# Antibody variants against a DUF1918 domain-containing protein

Target, a DUF1918 domain-containing protein: MEAVELKQTIQLAVGDTLVSATGSVYEITKLARVGRGIRVHYVTEAGHAGRFTAAPDAVTRVRRSGSLQAA

Starting Fv, with heavy (HC) and light (LC) chains each numbered sequentially: VH: EVTLKESGPALVKPTQTLTLTCTFSGFSLSTSVIDMGWIRQPPGKALEWLANIWSEGSKNYNPSLKNRLTISKDTSKNQVVLTMTNMDPVDTATYYCARVRISRILVWGQGTMVTVSS VL: DIQMTQSPSSLSASVGDRVTITCLASEDIKDILAWYQQKPGKAPKLLIYAASYLQSGVPSRFSGSGSGTDYTLTISSLQPEDFATYYCQQSRSYPITFGGGTKVEIK

Computed backbone of the complex, before any changes:
């Protein structure tokens, strides 16, 4: 079971790792407000860079920090 | 309090296969999502990335060393293993295991010096 | 392969000096750049990621800037513990590559 937590898009920070439902990982490299949305720039473990725009309250799956995994 | 410790031979003869093991504490691979990598540094020289292994099982290798490198993990032992075939004196370096993210290397092990000579 | 050219290769500075180290990428790396500090006989330590974000526990005198192909690490007021070798690293595309390092020595 992966250690993930749920965050709204507005709560994301650069350096956070998003996890898709299929287990793909995306690391946030830049965040920008674009109109009513937030543009999230990312890179994948396969080396692909991309971006998407989501509502501030849209829920994302975020890999937990080492503190939860370490305990 | 996550620590990483490399282990393996200090001396390897040319053409032999090097096997390095990274053991970590404070985390468990069987219950935690941990991405790992290996980096080396020849004495007095720059860092060189070798390989990553991701929690979902995918792997990336430095193409300049492909076919010589194999990275694997043993979740029951909290270990990540790097194998490097056909060692040569130019491969003499300190070898580091590391906890990685896609854009950065979070935690480095102390490193282990491997000398390749006859 | 993305080549990272780091300059200067070495510099001498005094405590209190402002130190600037540059890193040039052979192509746009979209700010996917990290900086590391390495002291003799020790493993490197992460300072900066995503070009400008300070790693937890790193003193605020360290800062990163730049975009595209040109990136800079700045130490605003050099301290005795800052004499070390510094490396940049891109991970925009494989293989992950490092700069050649900048040795910061006491004057």
């Amino acid at each position: 079971m992966e250690a993930v937590e749920l965050k709204q898009t507005i709560q994301l920070a650069v350096g956070d790792t998003l996890v898709s439902a299929t287990g793909s990982v995306y690391e946030i490299t830049k965040l920008a407000r674009v109109g009513r949305g937030i543009r999230v720039h990312y890179v994948t473990e396969a080396g692909h860079a991309g971006r998407f725009t989501a509502a501030p309250d849209a829920v994302t799956r975020v890999r937990r920090s080492g503190s939860l995994q370490a305990a | 309090e996550v620590t990483l410790k490399e282990s393996g031979p200090a001396l390897v003869k040319p053409t032999q296969t090097l096997t390095l093991t990274c053991t970590f504490s404070g985390f468990s691979l069987s219950t935690s999502v941990i991405d790992m990598g290996w980096i080396r540094q020849p004495p007095g020289k720059a860092l060189e990335w070798l390989a990553n292994i991701w929690s979902e099982g995918s792997k990336n290798y430095n193409p300049s060393l492909k076919n010589r490198l194999t990275i694997s993990k043993d979740t029951s032992k909290n270990q990540v293993v790097l194998t490097m075939t056909n060692m040569d004196p130019v491969d003499t370096a300190t070898y580091y295991c590391a906890r990685v993210r896609i854009s950065r290397i979070l935690v480095w092990g102390q490193g282990t010096m491997v000398t390749v000579s006859s | 392969d993305i080549q990272m050219t780091q300059s200067p290769s070495s510099l001498s500075a005094s405590v209190g000096d402002r130190v600037t180290i540059t890193c040039l990428a052979s192509e746009d790396i979209k700010d996917i750049l990290a900086w590391y500090q390495q002291k003799p006989g020790k493993a490197p330590k992460l300072l900066i990621y995503a070009a400008s974000y300070l790693q937890s526990g790193v003193p605020s005198r360290f800062s990163g800037s730049g975009s595209g192909t040109d990136y800079t690490l700045t130490i605003s007021s050099l301290q005795p513990e800052d004499f070390a070798t510094y490396y940049c690293q891109q991970s925009r595309s494989y293989p992950i590559t490092f700069g050649g390092g900048t040795k910061v020595e006491i004057k």

Every structure and outcome here is a computed prediction, with no laboratory measurement behind it.

## The light-chain loops and HC CDR2

Would LC K30D strengthen the predicted grip on the target, taking the starting design as the reference?

Result: Yes, greatly. The CDR1 lysine has no stable target contact, whereas aspartate forms a salt bridge with target K30. The binder shifts, and LC D31 also pairs with that lysine. Reversing the charge probably turns repulsion into attraction. This variant becomes the reference.

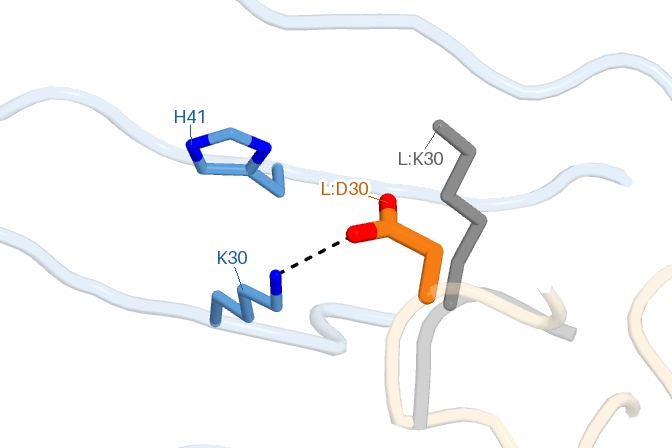
LC K30D, with the old side chain gray, the new one orange, and target K30 and H41 blue. The close-ups each come from a single predicted structure, whose polar contacts are dashed; the text goes by what most predictions agree on, which may be fewer bonds.

Is LC D31L expected to be deleterious to binding?

Result: Yes, deleterious. Leucine loses the salt bridge to target K30 and finds no lasting partner, and the LC D30 bridge disappears too. New heavy-chain packing against target L68 and Y26 apparently cannot compensate.

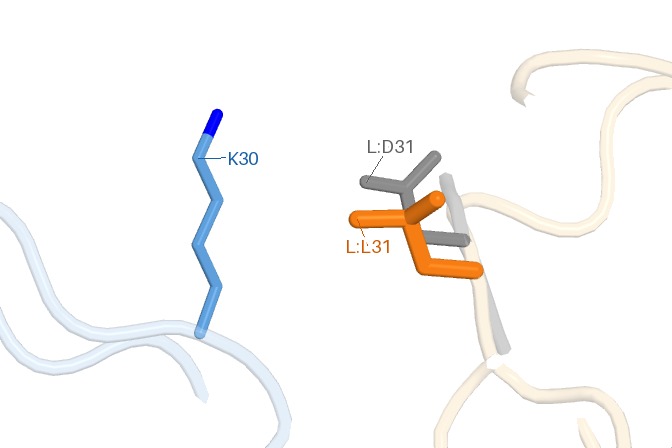
LC D31L beside target K30.

How would you characterise the modelled effect of HC S58E on binding?

Result: Unfavourable. The CDR2 serine only grazes target E45, a loop residue, while glutamate lies against it. Bringing two negative charges together probably costs more than the packing returns.

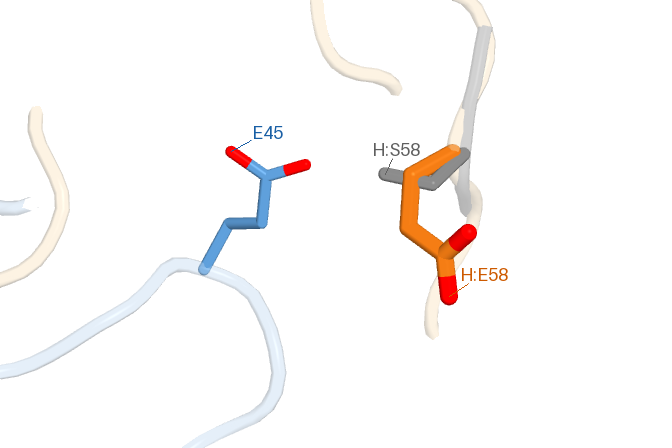
HC S58E beside target E45.

Does LC Y94L rate as positive, negative or null for predicted affinity?

Result: Positive, most likely. This CDR3 position keeps its packing against target A46 and G47 but gives up target E45, including a backbone hydrogen bond. Elsewhere, LC D30 gains a hydrogen bond to target H41 and HC R104 loses one to target G15. These exchanges do not clearly explain the gain. The mutation joins the reference.

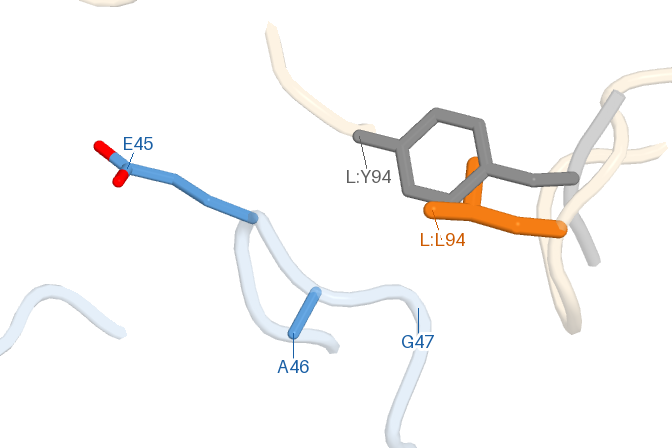
LC Y94L with target E45, A46 and G47.

## Around target E27, E45 and V14

What does HC I102V do to the computed strength of the complex?

Result: It weakens it sharply. Both CDR3 residues hydrogen-bond through the backbone to target E27 and rest against target E27, V43, T44 and E45. HC S58 loses a hydrogen bond to target E45, while HC S55 gains one to target R63. The contacts hardly explain so large a drop, but valine, one carbon smaller, may fill the site less well.

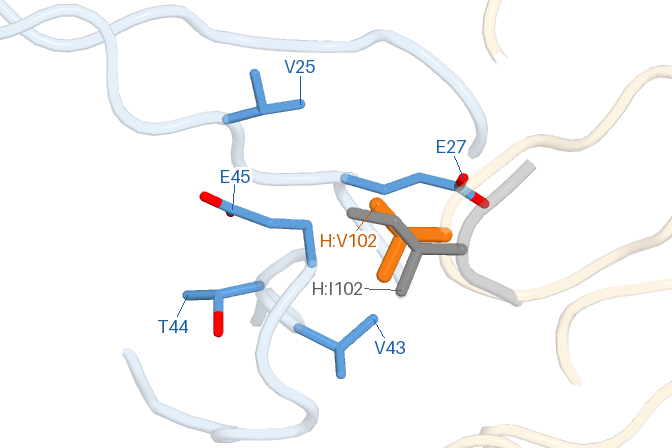
HC I102V with target V25, E27, V43, T44 and E45.

How is the HC N60Y variant predicted to fare against the reference?

Result: About equally. Tyrosine in CDR2 packs against target E45 and A46, which asparagine only brushes, but HC S58 loses its hydrogen bond to target E45. The changes may cancel, and the reference stands.

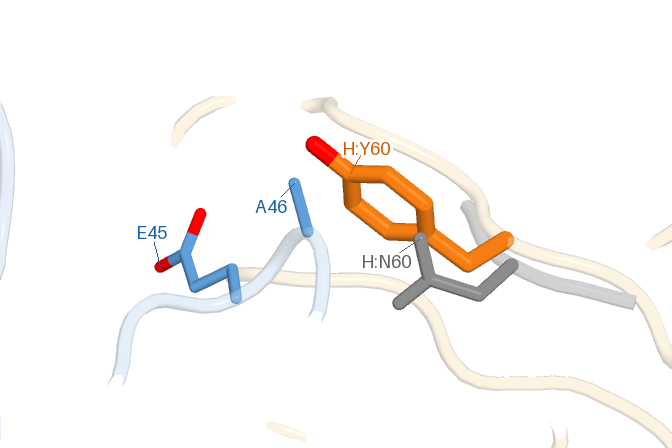
HC N60Y with target E45 and A46.

Would HC W54S tighten the modelled hold on the target?

Result: No, it loosens it. The CDR2 tryptophan lies against target E45, which serine scarcely reaches. HC N60 and HC R104 gain hydrogen bonds to the target backbone, yet the broad ring seems to be worth more.

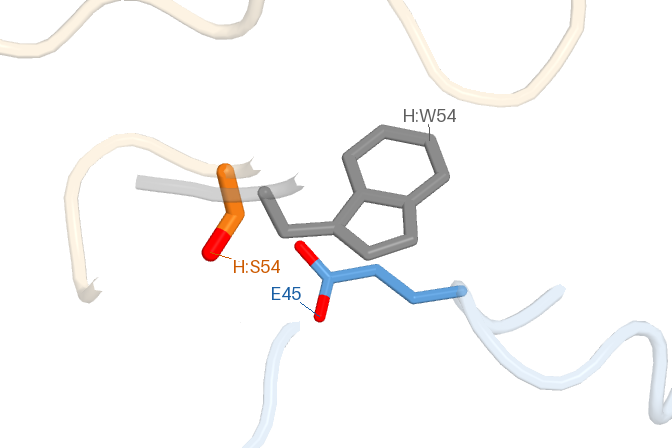
HC W54S beside target E45.

Is HC R104N predicted to harm binding?

Result: No, it is neutral. The CDR3 salt bridge to target E27 is lost, but HC R101 now contacts target E27 and G15 and hydrogen-bonds to the latter's backbone. This nearby arginine may cover the loss.

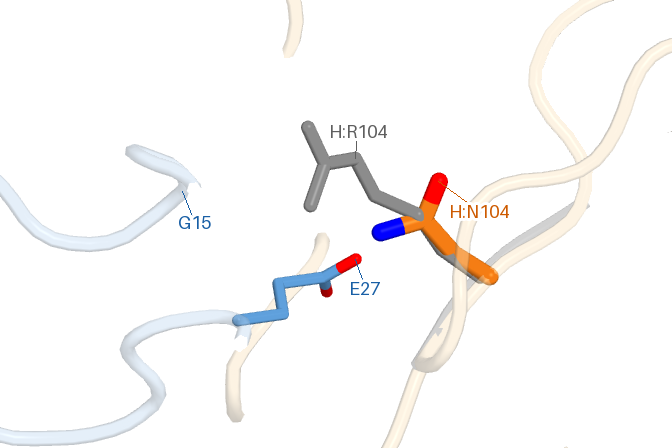
HC R104N with target G15 and E27.

How would you describe the computed effect of LC Y53Q on binding?

Result: Neutral. Tyrosine and glutamine in CDR2 both rest against target V14, suggesting that this contact does not need an aromatic ring.

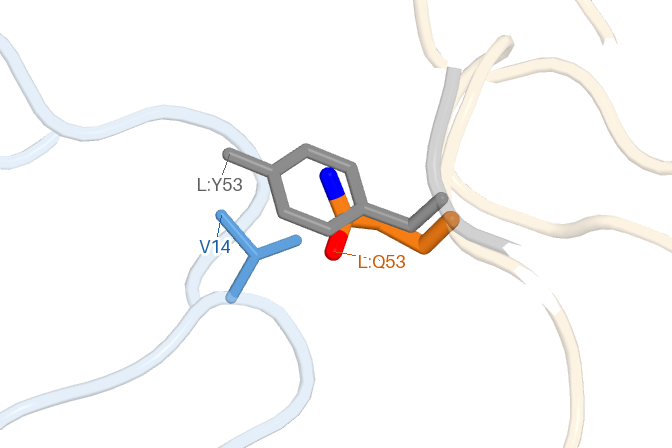
LC Y53Q beside target V14.

Is HC E56G positive, negative or null for expected affinity?

Result: Most likely positive. The CDR2 glutamate sits close to the similarly charged target E45, whereas glycine makes no persistent contact. HC N60 also gains a hydrogen bond to the backbone of target E45. Relief of repulsion is the probable cause, consistent with HC S58E. The reference takes on this mutation.

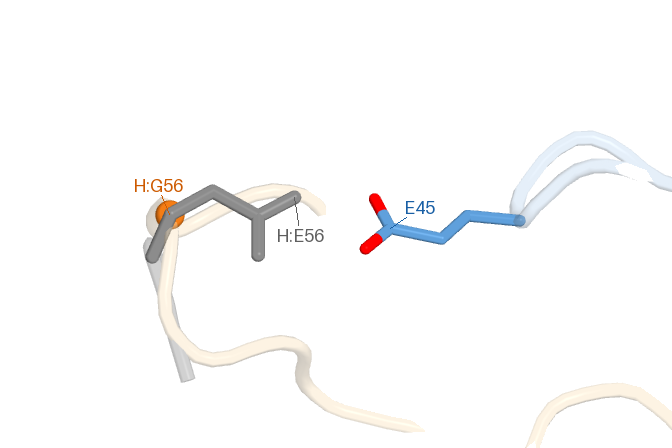
HC E56G beside target E45.

## LC CDR1 and the CDR3 loops

What does LC D31W do to the predicted strength of the complex?

Result: It weakens it. Tryptophan still touches target K30 but cannot form a salt bridge, and LC D30 loses its links to target K30 and H41. As with leucine, removing this aspartate seems to unsettle its neighbour as well.

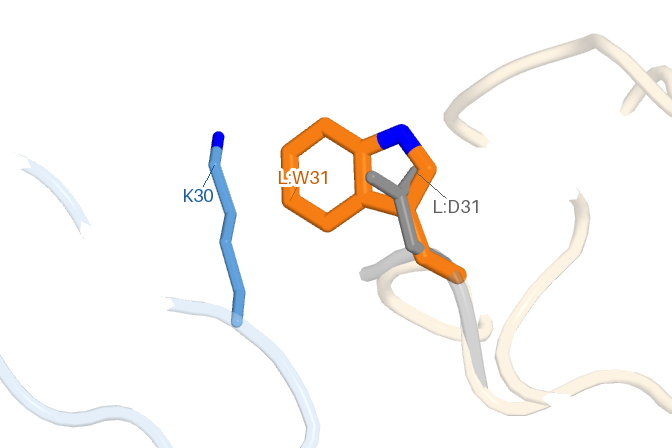
LC D31W beside target K30.

How does the reversion LC L94Y fare in the prediction, compared with the reference?

Result: About the same. Tyrosine regains the hydrogen bond to the backbone of target E45 and keeps the packing against target A46 and G47, while LC D30 lets go of target H41. Leucine stays, though its earlier advantage does not show with HC E56G present and may depend on context.

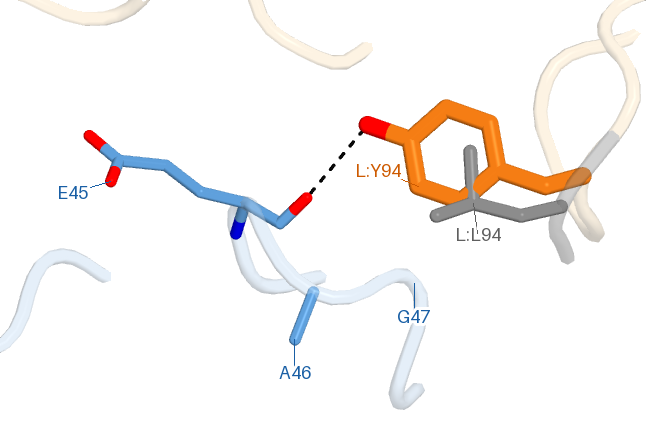
LC L94Y with target E45, A46 and G47.

Would LC S93N be expected to strengthen the grip?

Result: No, predicted binding stays roughly where it is. Either CDR3 residue only skims target G47, so swapping one small polar side chain for another probably changes little.

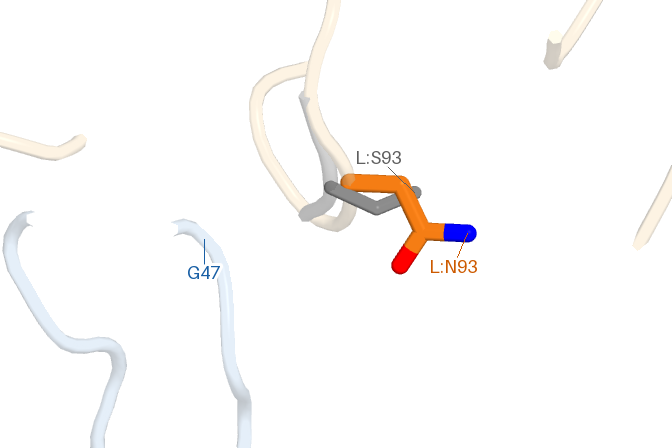
LC S93N beside target G47.

Is HC L106V deleterious to modelled binding?

Result: No, it is neutral. Neither leucine nor valine at this CDR3 position keeps in contact with the target, which probably explains the tolerance.

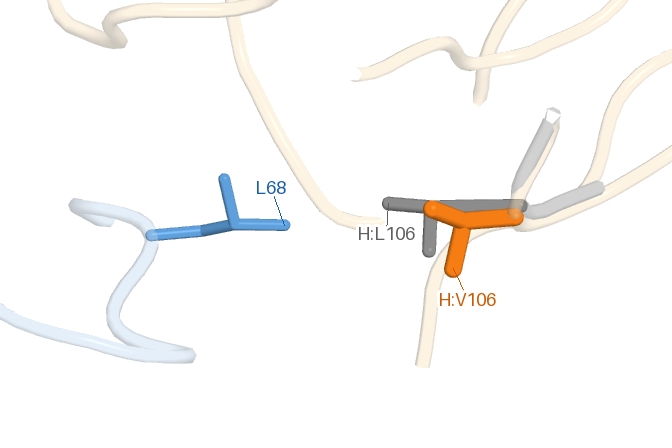
HC L106V with target L68.

How would you characterise the predicted effect of HC I102Y on binding?

Result: Strongly unfavourable. Tyrosine retains isoleucine's partners, reaches target V25 and Y26, and adds a hydrogen bond to target E45, so the contacts alone do not account for the drop. Since valine also does badly, the site probably demands a particular size and shape.

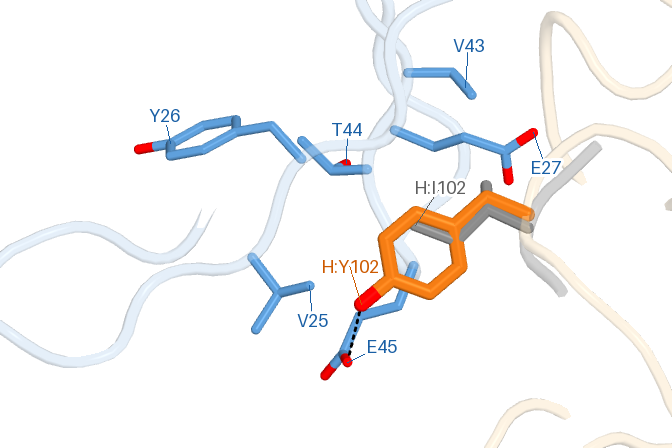
HC I102Y with target V25, Y26, E27, V43, T44 and E45.

Should LC R92N be rated positive, negative or null for computed affinity?

Result: Null, most likely. The CDR3 arginine leans on target A49, while asparagine makes only glancing contact there and with target V43, G47 and H48. HC V2 and HC R99 pick up target L68. Either the lost packing matters little or these contacts offset it.

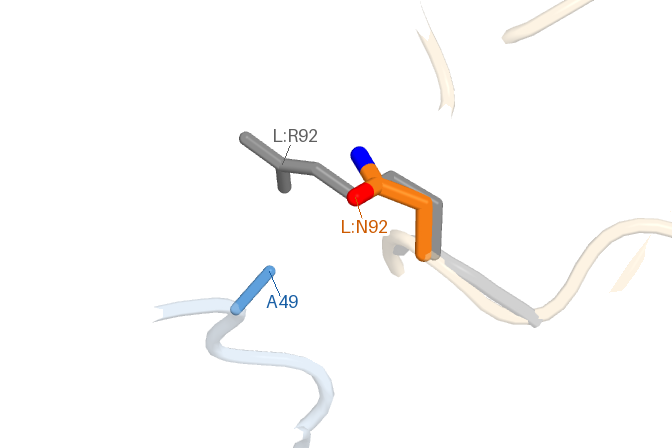
LC R92N beside target A49.

## Nonpolar positions in the CDR1 loops

What does LC I32L do to the modelled strength of the complex?

Result: It weakens it greatly. Leucine keeps the contact with target T29 and adds target V43, both on strands. However, LC D30 loses its hydrogen bond to target H41, and LC L94 comes away from target A46 and G47. The different branching may alter how the light chain sits.

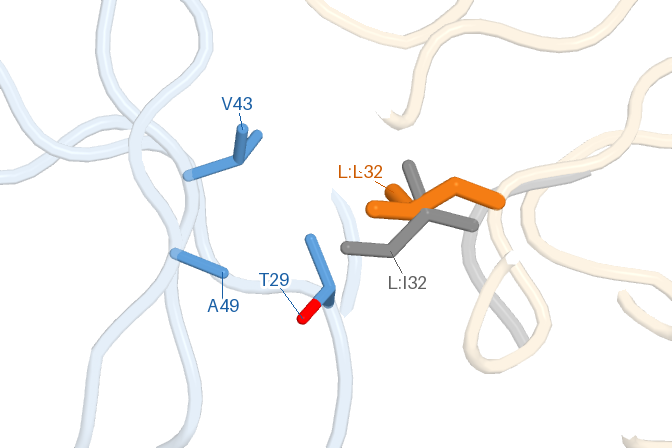
LC I32L with target T29, V43 and A49.

How is the HC V33W variant expected to fare relative to the reference?

Result: About equally. Tryptophan preserves valine's contact with target R63, reaches target E2 and hydrogen-bonds to the backbone of target A3. HC R101 comes close to target R63, and repulsion between them may offset the additions. Valine stays.

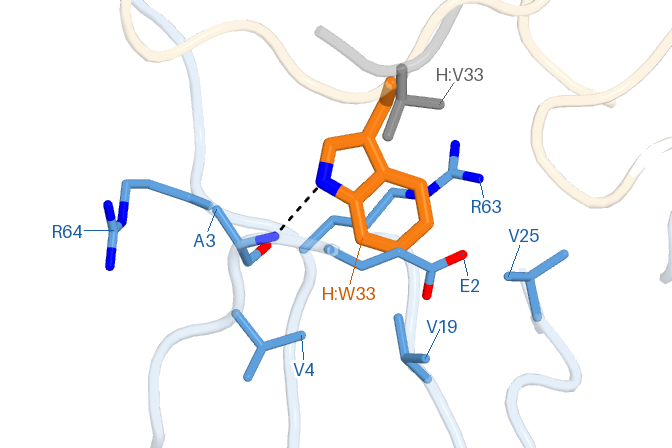
HC V33W among target residues including E2, A3 and R63.

## The whole interface

The best design overall is HC E56G + LC K30D + LC Y94L, predicted to bind far better than the start and modelled with a confident interface.

Its sequence: VH: EVTLKESGPALVKPTQTLTLTCTFSGFSLSTSVIDMGWIRQPPGKALEWLANIWSGGSKNYNPSLKNRLTISKDTSKNQVVLTMTNMDPVDTATYYCARVRISRILVWGQGTMVTVSS VL: DIQMTQSPSSLSASVGDRVTITCLASEDIDDILAWYQQKPGKAPKLLIYAASYLQSGVPSRFSGSGSGTDYTLTISSLQPEDFATYYCQQSRSLPITFGGGTKVEIK

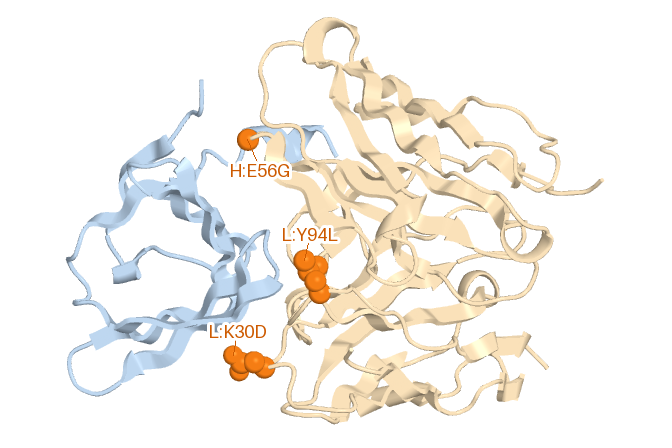
The final complex, with the target pale blue, the binder pale orange, and side chains that differ from the start as orange spheres.

The predictions favour aspartates at LC 30 and LC 31, facing target K30. They also favour isoleucine at HC 102, against target E27 and V43 to E45, and at LC 32, against target T29. Near target E45, they prefer tryptophan to serine at HC 54 and small, uncharged residues to glutamate at HC 56 and HC 58. The salt bridge from HC D35 to target R63 and the hydrogen bonds from HC S103 to target E27 also belong to the interface, though no variant tests them.

Leucine suits LC 94, with tyrosine comparable in the final background. HC 33, 60, 104 and 106 and LC 53, 92 and 93 each tolerate the one replacement tried. For predicted binding, avoid adding negative charge near target E45, replacing LC D31 with a hydrophobic residue, or reshaping either isoleucine, even conservatively.